# Tuning an antibody Fv against an iron-sulfur cluster carrier protein

The target is an iron-sulfur cluster carrier protein: MVNKGQIEEVLSKIVDPEIGLPITEMKLVDKIDINEKGEVSIEFHLTAPFCPPIFALHIAEEIKKNVSGIEGVKDVKVTLKGHYMAEAINKMVNKKK

The starting Fv, numbered sequentially along each chain: VH: QVQLQESGPGLVKPSETLSLTCTVSGFSISRYSWHWVRQAPGKGLEWLGVILGSGRTYYNTPFTSRLTISVDTSKNQFSLKLSSVTAADTAVYYCARGLGGVIDHWGQGTLVTVSS VL: EIVLTQSPDFQSVTPKEKVTITCRASQSIGIFLHWYQQKPDQSPKLLIKHATTLESGIPSRFSGSGSGTDFTLTINSLEAEDAATYYCQQLFDVPFTFGQGTKLEIK

Backbone model:
Amino acid sequence: MVNKGQIEEVLSKIVDPEIGLPITEMKLVDKIDINEKGEVSIEFHLTAPFCPPIFALHIAEEIKKNVSGIEGVKDVKVTLKGHYMAEAINKMVNKKK
Amino acid sequence: QVQLQESGPGLVKPSETLSLTCTVSGFSISRYSWHWVRQAPGKGLEWLGVILGSGRTYYNTPFTSRLTISVDTSKNQFSLKLSSVTAADTAVYYCARGLGGVIDHWGQGTLVTVSS
Amino acid sequence: EIVLTQSPDFQSVTPKEKVTITCRASQSIGIFLHWYQQKPDQSPKLLIKHATTLESGIPSRFSGSGSGTDFTLTINSLEAEDAATYYCQQLFDVPFTFGQGTKLEIK
């Protein structure tokens, strides 16, 4: 059974692309929701709303990949907030295969 | 105040590895993004690659097999290694800092000549 | 790869004239376009970030406009010290390409 602590542990190893500190330490993770089906929703922001969109996409993908690797996680939705290209990035990172 | 200084050999033989170091003062190397850009004599600027505070690297496509950018946090330095050089790699090499999606500080540049 | 094409490649200009340099991207890059000035034997210097935002310490005679694919750098009363090569760069997608440069010389 996945819990918030397991997700936070994984997120603590993901760093802001420009500052290089863990996104959890920088308080960039705004919301973590877990349902009984093992579906996880993570909302986050970055300190630079105009950082290169490819950097923002790759960190959103890193969050999705690493959280998806936790035992018991069935699906992960990642939502970037506050970036100039947030809507496009969110569509790309959450695209079903 | 952030200052960047390139150092390394000014002359490298063909087929050998070009190796440069950028020494950063005024801020921690473990932050920001750190770029290498070069300029062949009389030519335009060519972006080579970047290393992020996260340790992630991105390289320009023709260099993906020959280029390595790395960080030495204990010396507050980042470096470039470009293997298998030819005369086409003769250029002024700049190190630079990225912040907020732009390159806002540049080193003074160092000329590297690839010649027998 | 995103190609940036600058126009003109070279321009001979008179002091106090208005000068316009263009940069066209091969695909939309939003506002992720930046302008640099490089004087002879010097490192590049950031002028304009995110298409329109003047970098601190840059004279107000410099301005930038555009979004998407078509961008313009304007110098609204050229001074002799503005003789330099100007580059646009995109930071939308890797590789973070530069335009080929526009050289301004004083008549």
């Amino acid at each position: 059974m996945v819990n918030k602590g397991q997700i936070e542990e994984v997120l603590s190893k993901i760093v802001d692309p420009e500052i290089g500190l863990p996104i959890t330490e920088m308080k960039l993770v705004d919301k973590i929701d877990i349902n009984e089906k093992g579906e996880v929703s993570i909302e986050f922001h970055l300190t630079a709303p105009f950082c290169p969109p490819i950097f923002a996409l790759h960190i959103a993908e890193e969050i999705k990949k690493n959280v998806s690797g936790i035992e018991g996680v069935k699906d992960v939705k990642v939502t970037l907030k506050g970036h100039y290209m947030a809507e496009a990035i969110n569509k790309m990172v959450n695209k079903k295969k | 105040q952030v200052q960047l200084q390139e150092s390394g050999p000014g002359l490298v033989k063909p087929s050998e590895t070009l190796s440069l170091t950028c020494t950063v003062s005024g801020f921690s190397i473990s932050r920001y993004s750190w770029h290498w850009v070069r300029q062949a004599p009389g030519k335009g600027l060519e972006w080579l690659g970047v290393i992020l505070g996260s340790g992630r690297t991105y390289y320009n496509t023709p260099f993906t097999s020959r280029l390595t950018i790395s960080v030495d946090t204990s010396k507050n330095q980042f470096s470039l290694k470009l293997s298998s050089v030819t005369a086409a790699d003769t250029a002024v090499y700049y190190c630079a800092r990225g912040l907020g999606g732009v390159i806002d500080h540049w080193g003074q540049g160092t000329l590297v000549t690839v010649s027998s | 790869e995103i190609v940036l094409t600058q126009s003109p490649d070279f321009q001979s200009v008179t002091p106090k004239e208005k000068v316009t340099i263009t940069c066209r991207a091969s695909q939309s890059i939003g506002i992720f376009l930046h302008w640099y000035q490089q004087k002879p034997d010097q490192s590049p210097k950031l002028l304009i970030k995110h298409a329109t935002t003047l970098e601190s310490g840059i004279p107000s005679r410099f301005s930038g406009s555009g979004s998407g694919t078509d961008f313009t750098l304007t110098i609204n009363s050229l001074e002799a010290e503005d003789a330099a090569t100007y580059y646009c760069q995109q930071l939308f997608d890797v590789p973070f390409t530069f335009g080929q440069g526009t050289k301004l010389e004083i008549k």

All structures and binding changes here are computed predictions for each variant's interface, not measurements.

## The edges of the interface

The first variant is heavy V50M + light D93Y. Heavy Val50 makes no lasting contact with the target, and light Asp93 only grazes target Ile54. The pair is predicted to hurt binding severely. Heavy Met50 still makes no lasting contact, light Tyr93 brushes target Met92, and packing on target Ile19, Pro52 and His58 is lost. The larger side chains may displace neighboring loops. The starting design remains the current lead.

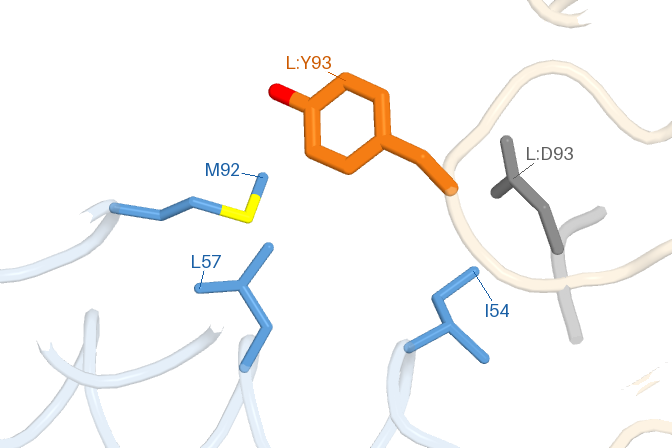
Light D93Y near target Ile54, Leu57 and Met92, with the old side chain gray, the new one orange and the target blue. Dashes in these pictures mark polar contacts in a single prediction; the text goes by what most predictions agree on, which may be fewer bonds.

In heavy S30L + Y32L, the serine lightly touches target Ile19 and Gly20, and the tyrosine shares a backbone hydrogen bond with target Glu18. The modelled binder appears to bind about as tightly, and neither substitution is kept. Heavy Leu32 preserves the bond, which needs no particular side chain, while heavy Leu30 remains peripheral.

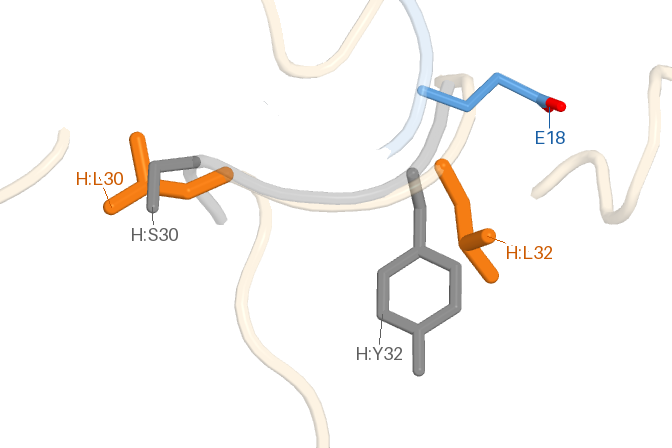
Heavy S30L + Y32L beside target Glu18.

Heavy G101K + light F92Y changes a glycine that skims target Glu18 and Phe50 through Pro52, and a phenylalanine resting on target Pro53. This variant is expected to fall far short of the current lead. It cannot be placed reliably on the target, perhaps because lysine lacks room where glycine sits.

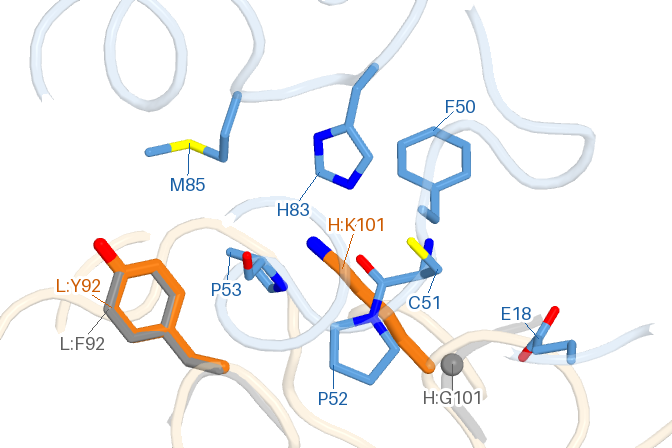
Heavy G101K + light F92Y laid onto the earlier pose, near target Glu18, Phe50 and Pro53.

Heavy Y32R + light V94F replaces the tyrosine whose backbone bonds to target Glu18 and a valine that just reaches target Ile54. Predicted affinity is higher, and this becomes the current lead. Light Phe94 lies against target Ile54 and Phe55, plausibly covering this hydrophobic helix surface better than valine can.

The heavy chain also rearranges. Its Arg32 lacks the old backbone bond, but its Gly53 switches backbone partners from target Pro17 to Glu18, and its Ser54 bonds to the target Pro17 backbone. Heavy Arg31 gains target Leu21, while heavy Arg56 largely releases target His58. Neither substitution can be credited alone.

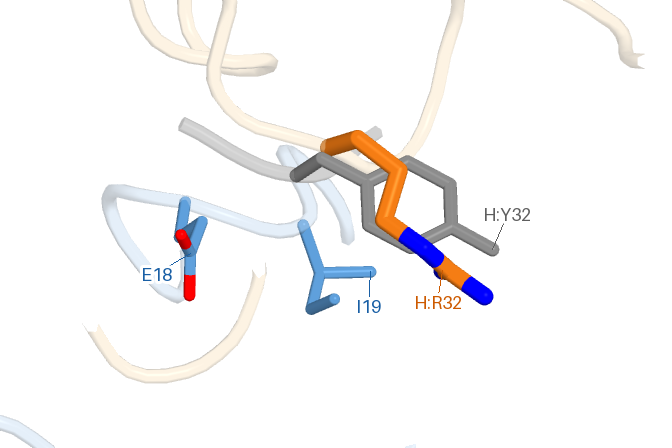
Heavy Y32R beside target Glu18 and Ile19.

## Around the target's Glu18 loop

In heavy R32G + S33A, the arginine grazes target Glu18 and Ile19, while the serine nestles against Glu18 and hydrogen-bonds to it. The change is computed to hurt binding greatly. Heavy Gly32 regains a backbone bond to target Glu18, but heavy Ala33 loses contact, and the backbone bonds of heavy Gly53 and Ser54 disappear. The serine hydroxyl, a good partner for a carboxylate, probably helps hold this network together.

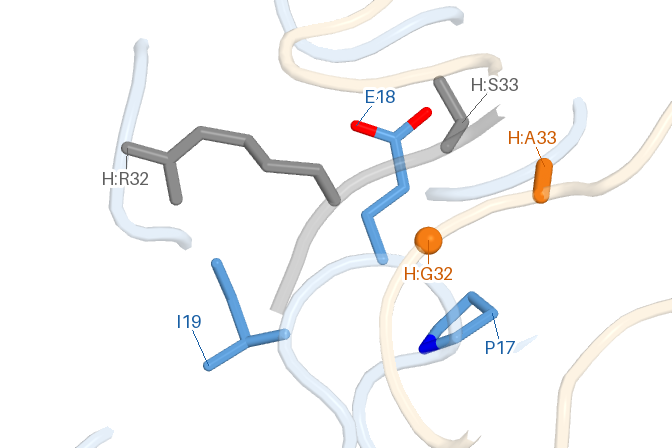
Heavy R32G + S33A with target Pro17, Glu18 and Ile19.

Heavy G53W + L99Y alters the glycine bonded to the target Glu18 backbone and a leucine that brushes target Glu18 and Ile19. In the prediction, the binder appears to bind far less tightly. No dependable pose emerges, possibly because tryptophan cannot fit where the two backbones meet.

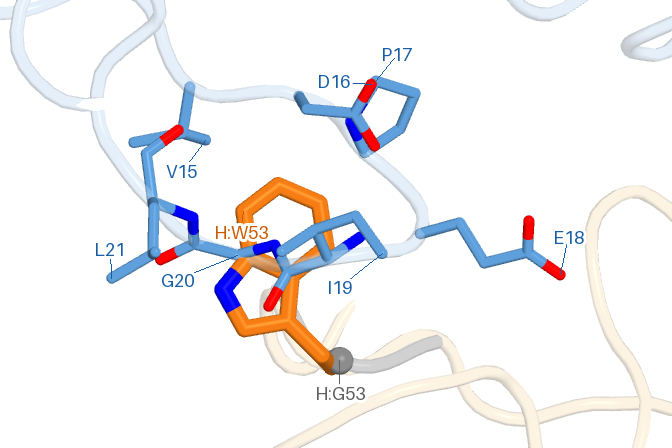
Heavy G53W laid onto the earlier pose, beside target Val15 through Leu21.

Heavy G53E + light F32I changes the same glycine along with a ring that contacts target Phe50, Pro52, Pro53, Tyr84 and Met85. The variant is expected to trail the current lead by a wide margin. Its placement is uncertain. The new glutamate may be repelled by target Asp16 and Glu18, and isoleucine lacks the flat face that suits prolines and aromatic rings.

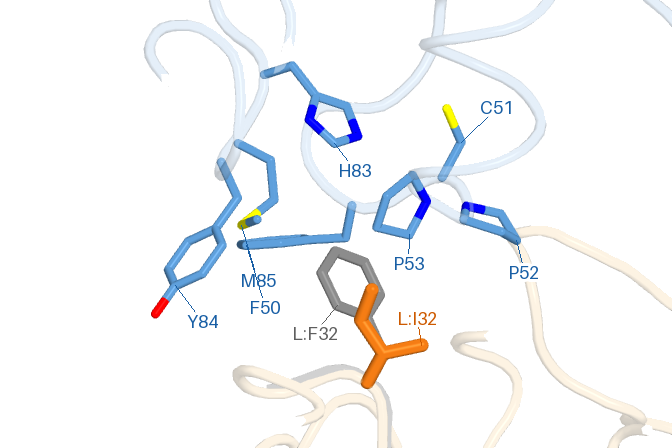
Light F32I laid onto the earlier pose, among target Phe50, Pro53, Tyr84 and Met85.

In heavy L52V + light D93M, the leucine sits against target Pro17 and Phe55, and the aspartate skims target Ile54. Computed affinity is much lower. There is no trustworthy pose to inspect, but valine may be too short to bridge the target's loop and helix.

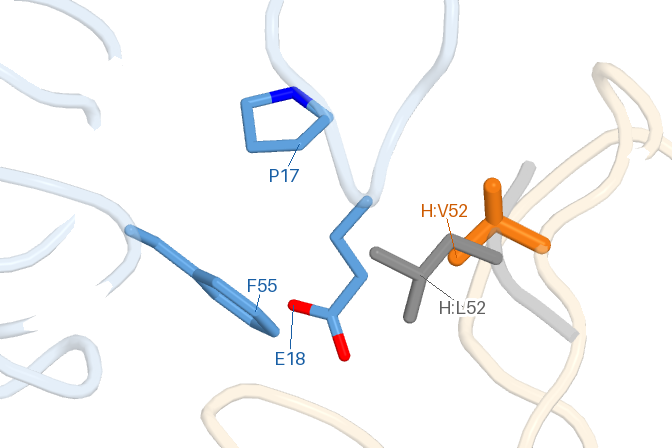
Heavy L52V laid onto the earlier pose, near target Pro17 and Phe55.

Heavy L52F + light F92L enlarges that bridging leucine and removes the ring lying on target Pro53. These substitutions are predicted to hurt binding badly. Again the complex is unresolved. Heavy position 52 may need leucine's particular shape, although both of its replacements come with a second change.

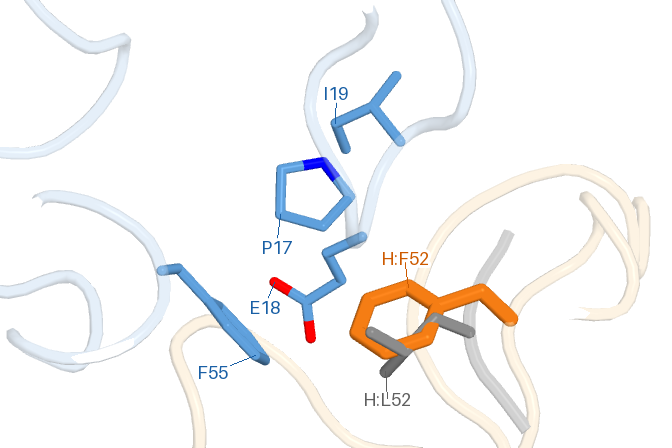
Heavy L52F laid onto the earlier pose, near target Pro17, Ile19 and Phe55.

Heavy G53A + R56Y adds a methyl to the glycine bonded to target Glu18 and replaces an arginine that now only brushes target His58. As modelled, the binder appears to bind less tightly. Heavy Tyr56 settles against target His58, but heavy Ala53 bonds to target Pro17 instead, leaving the Glu18 backbone to heavy Arg32. Light Phe32 also loses target Met85. Even a methyl may shift how the loops meet.

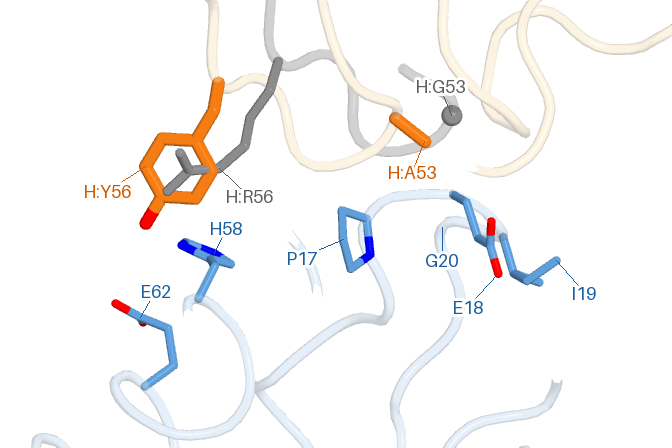
Heavy G53A + R56Y with target Pro17, Glu18 and His58.

Heavy R31V + R56Y repeats the substitution near target His58 and shortens an arginine that lies across target Ile19 and Leu21. The variant is expected to fall well below the current lead. Heavy Tyr56 contacts target Pro17 and His58, but heavy Val31 hardly reaches the loop. Arginine's long aliphatic stem may supply packing that valine cannot.

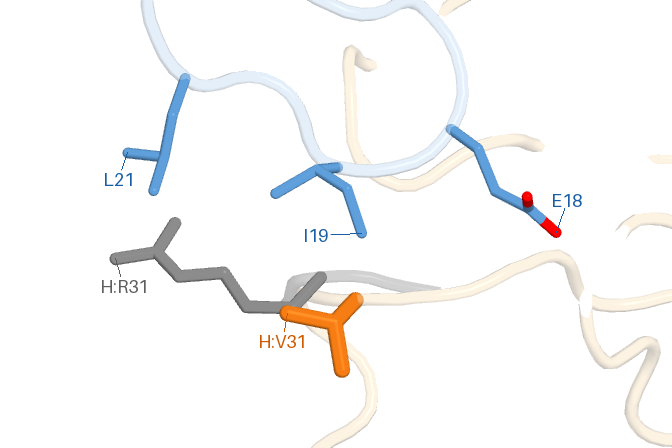
Heavy R31V beside target Glu18, Ile19 and Leu21.

Heavy R31S + W34S changes that same arginine and a tryptophan with no persistent target contact. Predicted affinity is lower. Heavy Ser31 likewise gives up the packing on target Ile19 and Leu21. Removing the tryptophan, which typically points into the antibody core, may also loosen heavy CDR1.

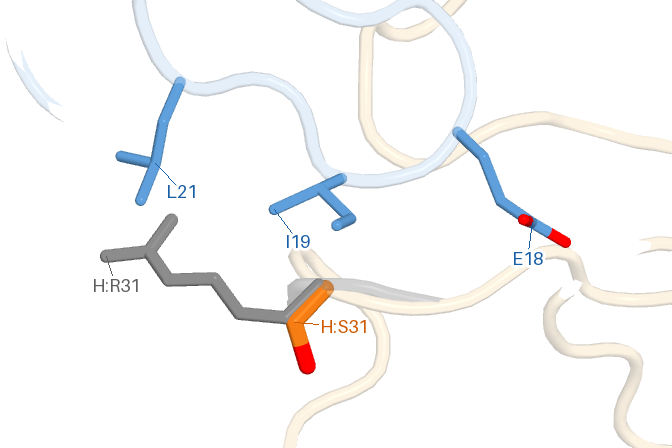
Heavy R31S beside target Glu18, Ile19 and Leu21.

Heavy R32Y + G53A restores tyrosine where arginine grazes target Glu18 and Ile19, and again replaces the glycine bonded to Glu18. The combination is computed to hurt binding. Heavy Tyr32 recovers its backbone bond, and heavy Ala53 presses against target Glu18 and Ile19. However, the alanine bonds to target Pro17, and heavy Ser54 loses a hydrogen bond there. Both alanine variants switch partners this way, suggesting that the current lead's arrangement depends on glycine.

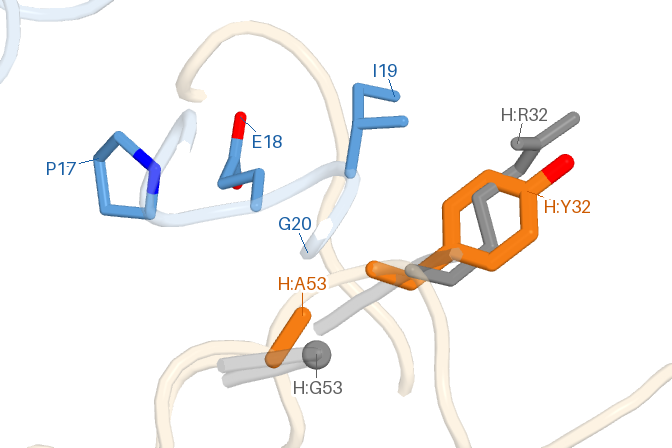
Heavy R32Y + G53A with target Pro17 through Gly20.

## The target's Cys51 loop and its neighbors

In light F32Y + F96W, the first ring lies on the patch around target Phe50, Pro53 and Tyr84, while the second has no stable contact in the current lead. The binder is predicted to bind more tightly, and both substitutions carry forward. Light Tyr32 retains most of the packing and adds a hydrogen bond to the target Cys51 backbone. Its hydroxyl is a plausible cause, though light Trp96, still without stable contact, could help indirectly.

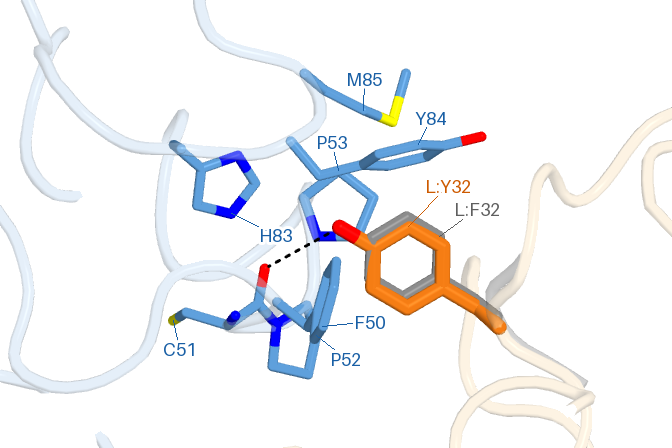
Light F32Y among target Phe50, Cys51, Pro53 and Tyr84.

Heavy G53M + G101H replaces the glycine bonded to target Glu18 and another that skims target Glu18 and Pro52. This variant is expected to bind far more weakly than the current lead. It adopts no reliable pose, which is consistent with crowding at either glycine.

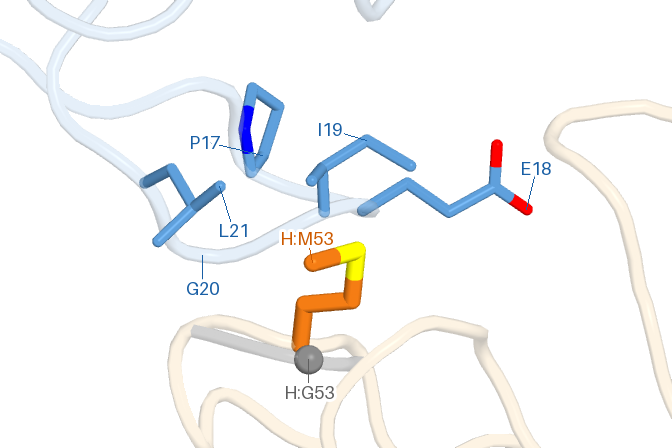
Heavy G53M laid onto the earlier pose, beside target Pro17 through Leu21.

Heavy G100N + light L91S changes a glycine whose backbone bonds to target Glu18 and a leucine that lightly touches target Pro52 and Pro53. Modelled affinity is higher, making this the current lead. Heavy Asn100 keeps the bond and also rests against target Cys51. Light Ser91 remains marginal, while light Trp96 now meets target Pro52. Asparagine may fill a gap while serine makes room for the tryptophan, but their effects cannot be separated.

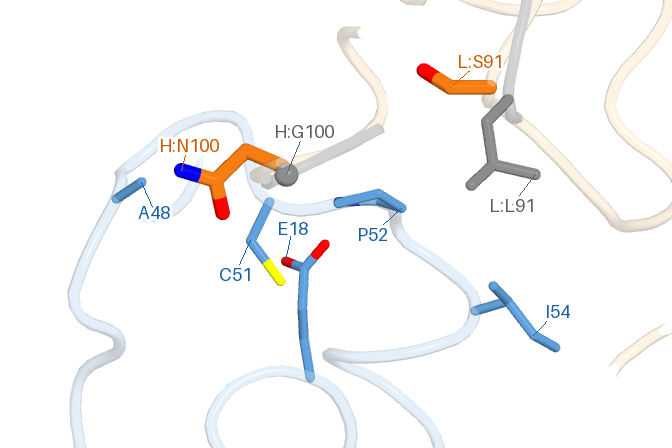
Heavy G100N + light L91S with target Glu18, Cys51 and Pro52.

## The interface as a whole

The best design combines heavy Y32R + G100N with light F32Y + L91S + V94F + F96W. Its interface is confidently modelled, and it is predicted to bind far better than the starting Fv.

Its sequence: VH: QVQLQESGPGLVKPSETLSLTCTVSGFSISRRSWHWVRQAPGKGLEWLGVILGSGRTYYNTPFTSRLTISVDTSKNQFSLKLSSVTAADTAVYYCARGLNGVIDHWGQGTLVTVSS VL: EIVLTQSPDFQSVTPKEKVTITCRASQSIGIYLHWYQQKPDQSPKLLIKHATTLESGIPSRFSGSGSGTDFTLTINSLEAEDAATYYCQQSFDFPWTFGQGTKLEIK

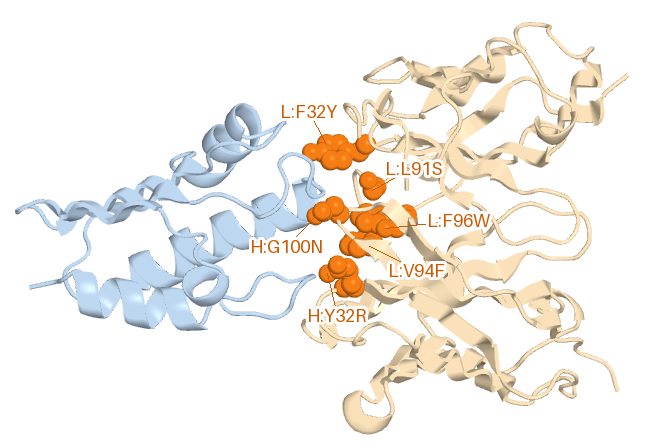
The final complex, with the target pale blue, the binder pale orange and the substituted side chains as orange spheres.

At the target's Glu18 loop, the predictions favor small residues that make close hydrogen bonds: heavy Ser33, Gly53, Ser54 and the backbone of heavy Asn100. Beside them, they favor the long heavy Arg31 over target Ile19, and heavy Leu52 bridging target Pro17 and Phe55.

Across the target's hydrophobic surface, they favor mostly aromatic side chains. Light Tyr32 covers the patch around target Phe50 and Tyr84 while bonding to the Cys51 backbone, flanked by light Ile31 and His50. Light Phe92 meets target Pro53 and Met85, light Phe94 covers target Ile54 and Phe55, and light Trp96 contacts target Pro52.

The predictions disfavor variants that enlarge heavy Gly53 or Gly101, shorten heavy Arg31, remove the heavy Ser33 hydroxyl or resize heavy Leu52. The same holds for removing the rings at light positions 32 and 92, or putting a bulky residue in place of light Asp93. Because the substitutions come in pairs, each single-position preference remains an inference.